A methionine on one helix of the target, a eukaryotic ACB domain-containing protein, offered a nanobody a hydrophobic foothold between a greasy loop and a lysine. All structures and outcomes described here came from computation, and none was measured in an experiment.

Target sequence: MVSQTEFEQAAATIKTITSGPTNEELLLLYSLYKQATVGDVNTDQPSIFNMKERAKWDAWKEKEGMSKEDAMEQYVALVNELVQKYKK

Starting nanobody, the initial baseline: EVQLVESGGGLVQPGGSLTLSCAASGFTVRNYHMAWYRQAPGKKRELVAGITIGGETDYMDSVKGRFTISRDNAKNSVYLQMNSLRAEDTAVYYCATFILRLRGGLIGDFDLWGQGTLVTVSS

Modelled complex:
Amino acid sequence: MVSQTEFEQAAATIKTITSGPTNEELLLLYSLYKQATVGDVNTDQPSIFNMKERAKWDAWKEKEGMSKEDAMEQYVALVNELVQKYKK
Amino acid sequence: EVQLVESGGGLVQPGGSLTLSCAASGFTVRNYHMAWYRQAPGKKRELVAGITIGGETDYMDSVKGRFTISRDNAKNSVYLQMNSLRAEDTAVYYCATFILRLRGGLIGDFDLWGQGTLVTVSS
């Protein structure tokens, strides 16, 4: 199980990545963070013409039903993967 | 390094058709929401059509049923098929996306635009 401390450390570690990750990778990171901290999506779906908010919302919606604990585990795993892939 | 390049604009008679192309480099269009905008002389730039990563599309009301946005991942390109063109469709058309970036652990973004391609519908 991932602790709250491990989750918070991952969130701090991701700050060291400044470039490299794709929109898809960053949306996945966002979705897991929102699911871990808020839970299921709790706002209405934005218009496609509000593209940035729609992209974030759609990514978060895809995590609906995932427990906060599972989202924390996947977030930490993803941060570790991205740091390895894009560090340096 | 990331770039969008539009092509396919030109002069066409009312009722005619054109296909605009937008070639992307430095990123894969499959992983990005993409859009077409246009700007007519003396007017504000307006969103014409959008396509989500998942392939959902939407259009401004005045072009619904006449324009179709599509994505071809093999060619790393986005298209705008324009049918039943009208004088009011005369504009410079721009392909656009947004690029996400991490800053201090938060997701920020910036817009990426092409240079535009001119469509003239002569009456």
């Amino acid at each position: 199980m991932v602790s709250q401390t491990e989750f918070e450390q991952a969130a701090a570690t991701i700050k060291t990545i400044t470039s490299g990750p794709t929109n898809e990778e960053l949306l996945l990171l966002y979705s897991l963070y929102k699911q871990a901290t808020v839970g299921d999506v709790n706002t209405d779906q934005p218009s496609i013409f509000n593209m940035k908010e729609r992209a974030k919302w759609d990514a978060w919606k895809e995590k609906e039903g995932m427990s906060k604990e599972d989202a924390m585990e996947q977030y930490v795993a993803l941060v570790n993967e991205l740091v390895q892939k894009y560090k340096k | 390094e990331v770039q969008l390049v539009e092509s396919g604009g030109g002069l066409v008679q009312p009722g005619g058709s054109l296909t605009l192309s937008c070639a992307a480099s430095g990123f894969t269009v499959r992983n990005y929401h993409m859009a077409w905008y246009r700007q007519a002389p003396g007017k504000k730039r307006e969103l014409v059509a959008g396509i989500t990563i998942g392939g959902e599309t939407d259009y401004m009301d005045s072009v619904k049923g006449r324009f179709t946005i599509s994505r071809d991942n093999a060619k790393n390109s986005v298209y705008l098929q324009m049918n039943s063109l009208r004088a009011e469709d005369t504009a410079v058309y721009y392909c656009a996306t947004f690029i996400l970036r991490l800053r201090g652990g938060l997701i920020g973004d910036f817009d990426l635009w092409g240079q535009g391609t001119l469509v003239t519908v002569s009456s």

The first mutant was T57M+F98Q+L100V. In CDR3, F98 lay against target M51, K52 and A55, and L100 against target N23, L26 and L27, while CDR2's T57 grazed target I48. Predicted binding was greatly reduced, and no reliable pose emerged. Lost hydrophobic bulk in CDR3 was a plausible cause.

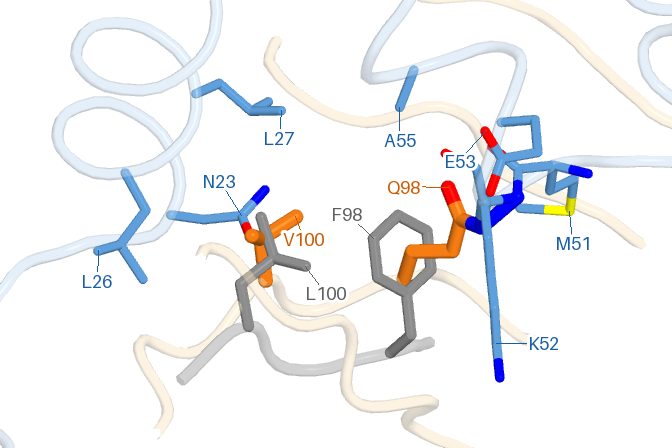
L100V and F98Q near target N23, L26, L27, M51 and K52, with old side chains gray, new ones orange and target residues blue. Throughout, dashed lines are the polar contacts of just the one model drawn; some don't hold up in repeat predictions, and the text doesn't count them.

N31G+E56R altered a CDR1 asparagine resting on target E24 and a CDR2 glutamate salt-bridged to target R54. Predicted binding was essentially unchanged. G31 kept little contact and R56 faced a like charge, but binder R30 paired with target E24, perhaps compensating.

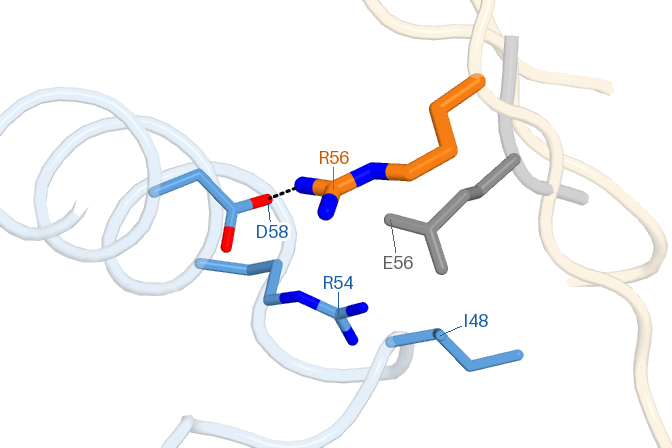
E56R with target I48, R54 and D58.

L102A shortened a CDR3 leucine nestled among target I14, I17 and L26. This reduced predicted binding. Alanine scarcely reached the patch, and binder I107 also lost target L26, suggesting that this hydrophobic surface needed a larger side chain.

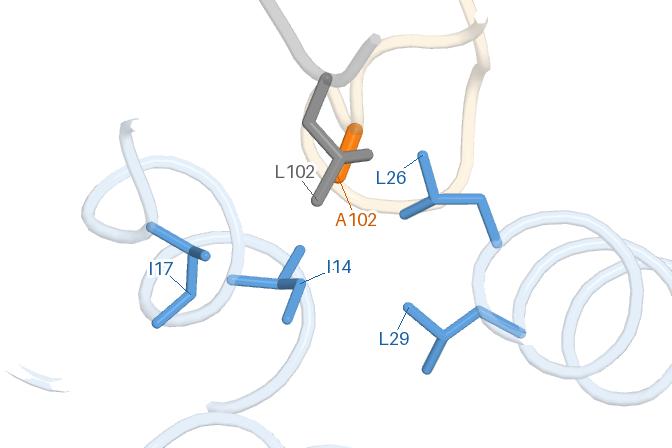
L102A with target I14, I17, L26 and L29.

L100F+D111G replaced the leucine on target N23, L26 and L27 and a CDR3 aspartate paired with target K52. Predicted binding held steady. The salt bridge vanished, F100 left target L26 and reached K52, A55 and K56, and binder L106 took over I107's contacts. The new packing may have offset the losses.

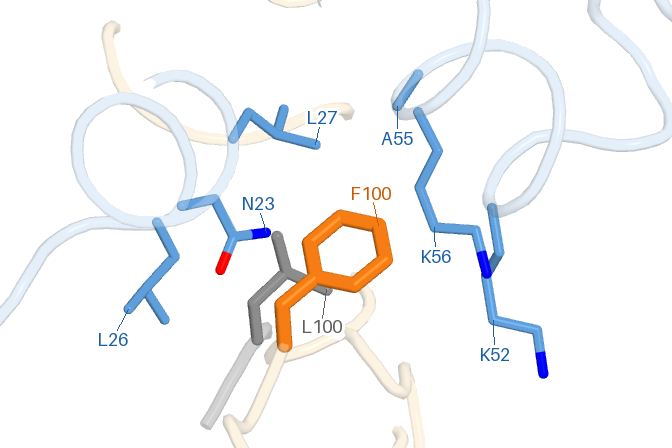
L100F with target N23, L26, L27, K52, A55 and K56.

I107M changed the CDR3 residue covering target L26 and Y30, and left predicted binding about the same. Methionine kept target Y30 and traded L26 for K56, apparently an even exchange for a flexible hydrophobic chain.

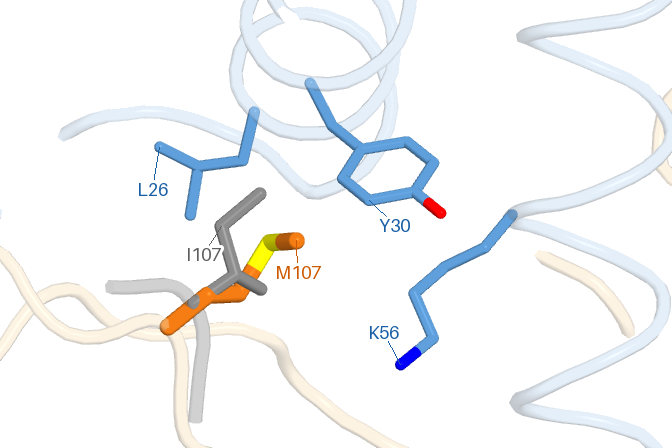
I107M with target L26, Y30 and K56.

E56R alone reversed a charge lying near both R54 and D58 of the target. Predicted binding was again unchanged. Arginine bridged to target D58 but sat close to target R54, so either charge probably met both attraction and repulsion.

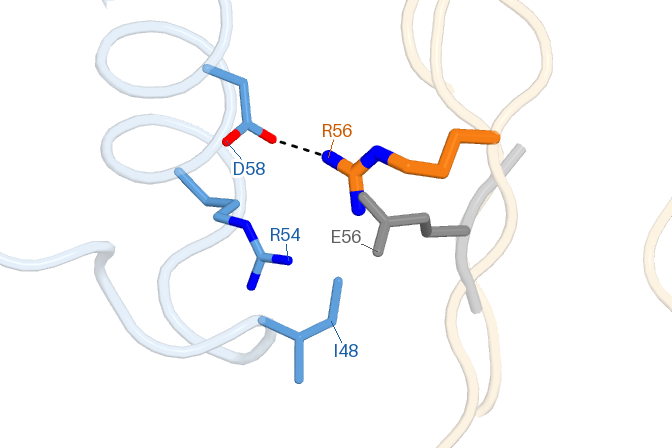
E56R beside target R54, D58 and I48.

In D58G+G104D, the binder gave up a CDR2 aspartate lying on target I48 and F49 and a CDR3 glycine skimming target K15. No real shift in predicted binding followed. Both new residues touched those partners only lightly, suggesting that the aspartate's packing was dispensable.

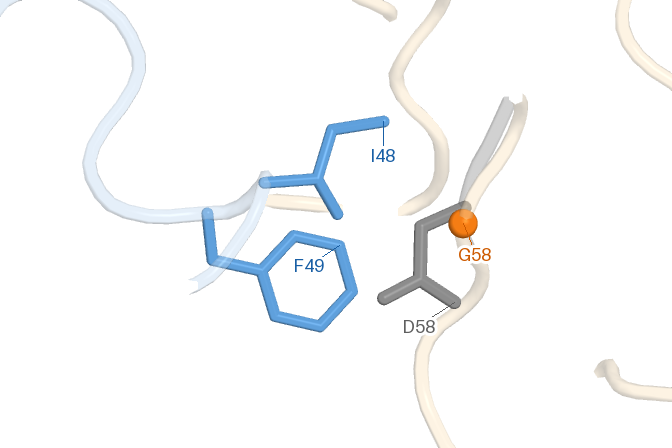
Binder D58G with target I48 and F49.

R101W+I107M changed a CDR3 arginine at the fringe of target L26 and the isoleucine on target L26 and Y30. Predicted binding stayed level. Methionine preserved the packing, while tryptophan remained peripheral and presumably buried little of its ring.

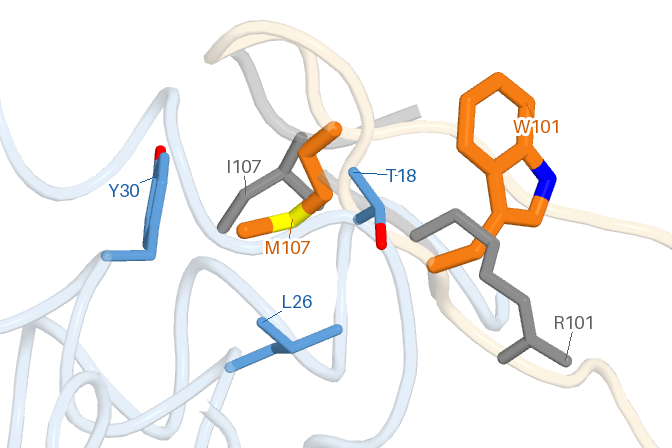
R101W and I107M with target T18, L26 and Y30.

Y32Q+L102F exchanged a CDR1 tyrosine against target N23 and the leucine on target I14, I17 and L26. The mutant roughly matched the baseline in predicted binding. Q32 hydrogen-bonded to target N23, and F102 still covered target I14 and L26, consistent with a need for hydrophobic bulk there.

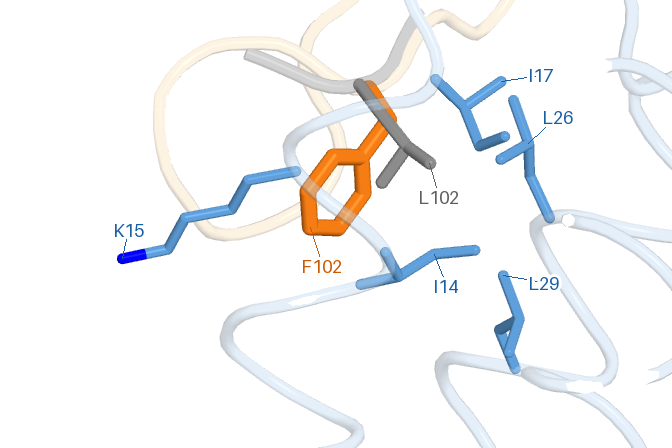
L102F with target I14, I17 and L26.

E56D+L100Q+I107M altered the binder's partner for target R54, its leucine on target N23, L26 and L27, and its isoleucine on target L26 and Y30. Predicted binding was reduced, and the complex could not be modelled with confidence. Since I107M and another change at position 56 had been tolerated, suspicion fell on polar Q100 facing the target's leucines.

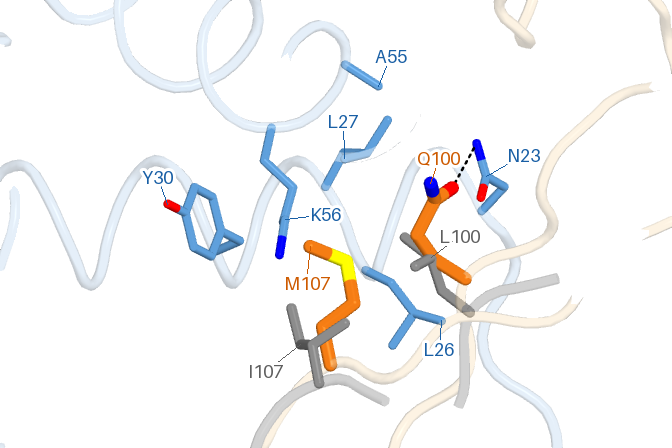
L100Q and I107M with target N23, L26, L27 and Y30.

D58G+F98A trimmed the binder aspartate on target I48 and F49 and the ring on target M51, K52 and A55. The pair reduced predicted binding. A98 retained the backbone hydrogen bond to target N23 but lost the packing. D58G had been tolerated earlier, making the missing ring the likelier cause.

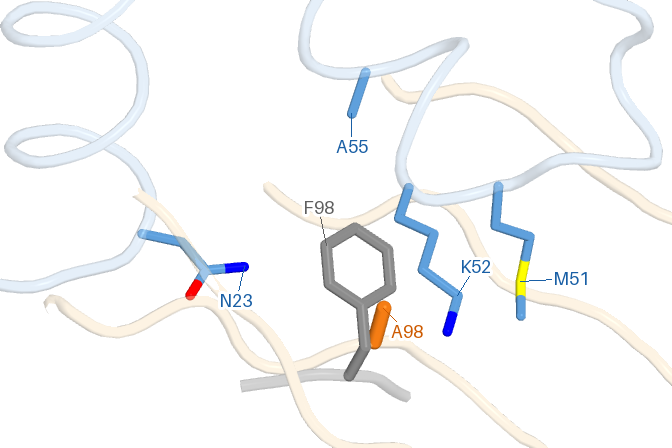
F98A with target N23, M51, K52 and A55.

H33D+G104D put aspartates in place of a CDR1 histidine against target A55 and the glycine near target K15. Predicted binding improved, and this mutant replaced the starting design as the baseline. D33 only brushed target M51 and A55, and D104 target K15, so the contacts did not explain the gain. Longer-range attraction to the target's basic residues was one possibility.

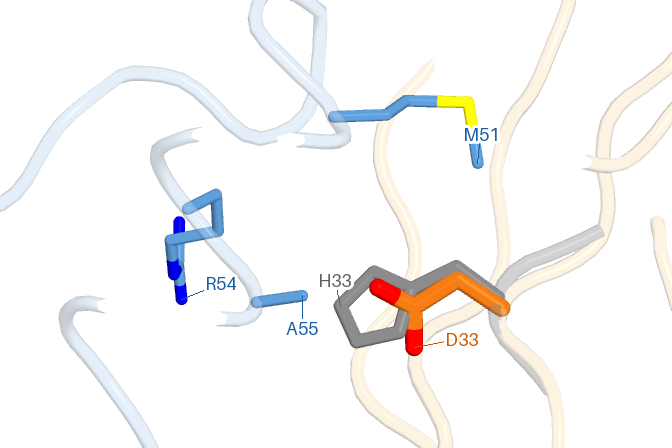
H33D with target M51, R54 and A55.

On that baseline came M34L+T52I+F98H. Binder M34 had grazed target M51, T52 had rested on target I48, and F98 had covered target M51 and K52. Predicted binding was sharply reduced, with no dependable pose. Histidine may have been too polar to stand in for phenylalanine, although the other changes could have contributed.

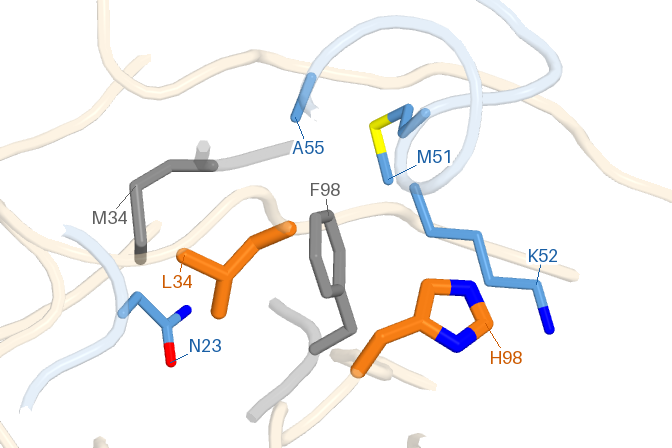
F98H and M34L with target N23, M51, K52 and A55.

D58M+L102Q+G105W replaced the binder aspartate on target I48, the leucine among target I14, I17 and L26, and a CDR3 glycine close to target I14 and K15. A large reduction in predicted binding followed, and the nanobody's placement was uncertain. Glutamine probably suited the hydrophobic patch poorly, and tryptophan may have crowded the loop.

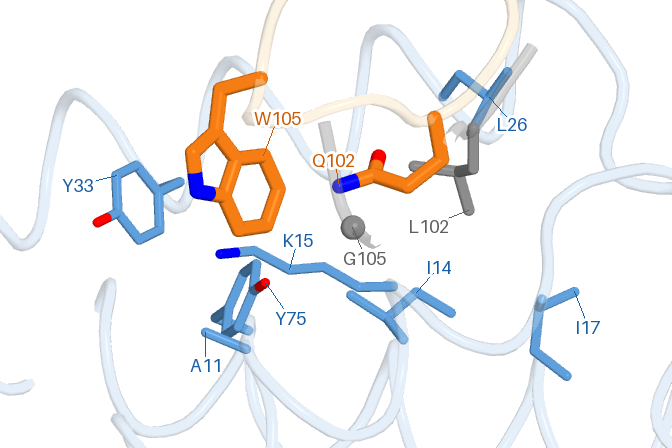
L102Q and G105W with target I14, K15, I17 and L26.

Y32N+D33Y+F98V changed the tyrosine on target N23, the aspartate near target M51 and A55, and the phenylalanine on target M51 and K52. Predicted binding was reduced. N32 stayed on target N23 and Y33 met target M51 and R54, but V98 packed only against M51, and binder D111 lost its salt bridge. A looser hold on target K52 may have outweighed the added contacts.

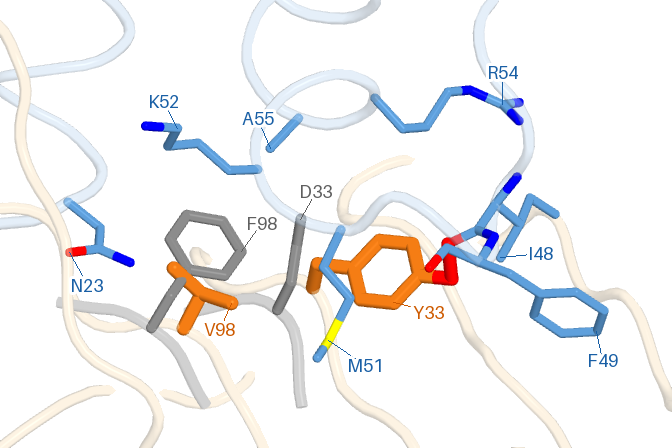
F98V and D33Y with target N23, M51, K52, R54 and A55.

N31T was a single change to the CDR1 residue lying against target E24. It improved predicted binding and joined the baseline. Threonine kept that contact, while binder D33 settled onto target M51. The branched side chain may have steadied CDR1.

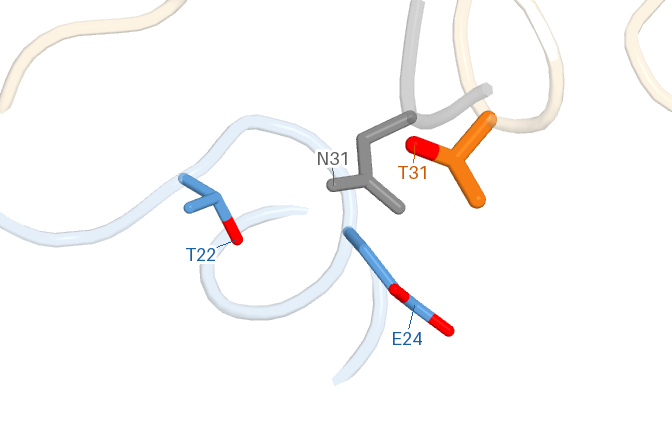
N31T with target T22 and E24.

Next door, Y32I replaced the tyrosine resting on target N23. Here predicted binding was reduced. Isoleucine still met that asparagine, but binder D58 lost target F49. A branched, wholly nonpolar side chain perhaps fitted this polar spot less well.

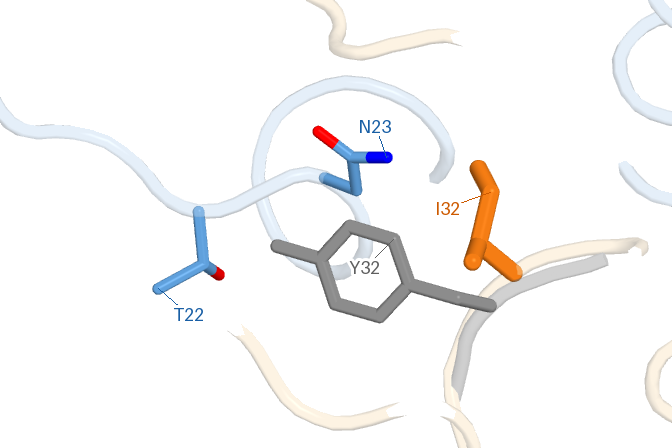
Y32I with target T22 and N23.

Y32N+G54R+R101E changed the same tyrosine, a CDR2 glycine with no stable target contact, and the arginine bordering target L26. Predicted binding improved, and all three changes were kept. N32 remained against target N23, E101 stayed peripheral, and the binder's new R54 formed a salt bridge with target E62. That bridge was a plausible source of the gain, though no mutant isolated it.

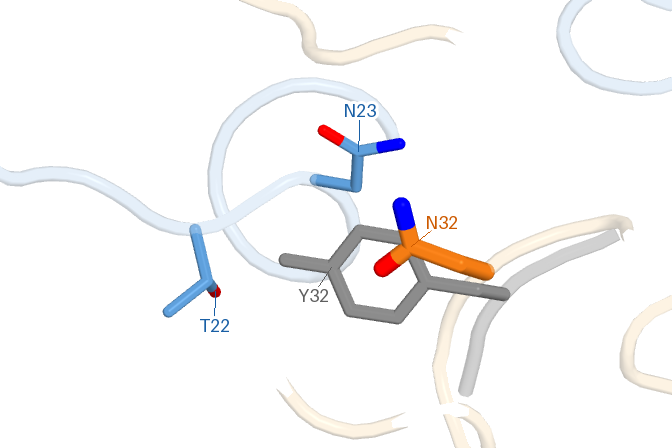
Y32N with target T22 and N23.

The best design overall thus carried N31T+Y32N+H33D+G54R+R101E+G104D. Its predicted binding was greatly improved over the start, and its interface was modelled with confidence.

Final sequence: EVQLVESGGGLVQPGGSLTLSCAASGFTVRTNDMAWYRQAPGKKRELVAGITIRGETDYMDSVKGRFTISRDNAKNSVYLQMNSLRAEDTAVYYCATFILELRDGLIGDFDLWGQGTLVTVSS

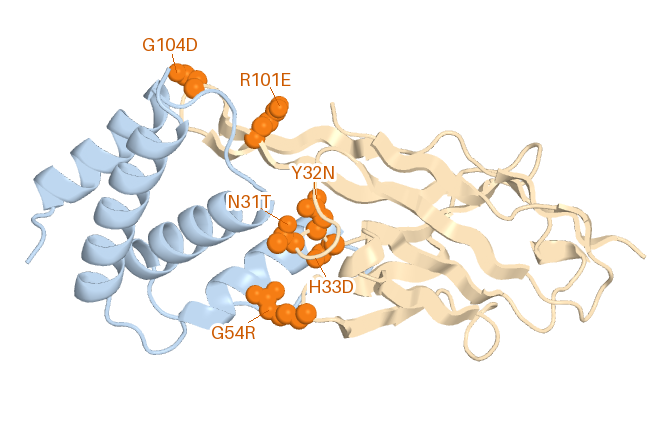
The final complex, with the target pale blue, the binder pale orange and side chains that differ from the start as orange spheres.

Against this target, the predictions favored a hydrophobic CDR3 core. Phenylalanine at binder position 98 covered target M51 and K52, leucine or phenylalanine at 100 and 102 covered the target surface around I14, L26 and L27, and isoleucine or methionine at 107 met target Y30. The backbone at 98 and 100 hydrogen-bonded to target N23. Small or polar residues at 98, 100 and 102 were the ones to avoid, since every mutant carrying one had reduced predicted binding.

Around that core, the predictions favored polar side chains: threonine at binder position 31, aspartates at 33 and 104 as a pair, and asparagine at 32 together with glutamate at 101 and an arginine at 54 reaching target E62. Isoleucine at 32 was disfavored, whereas position 56 accepted either charge.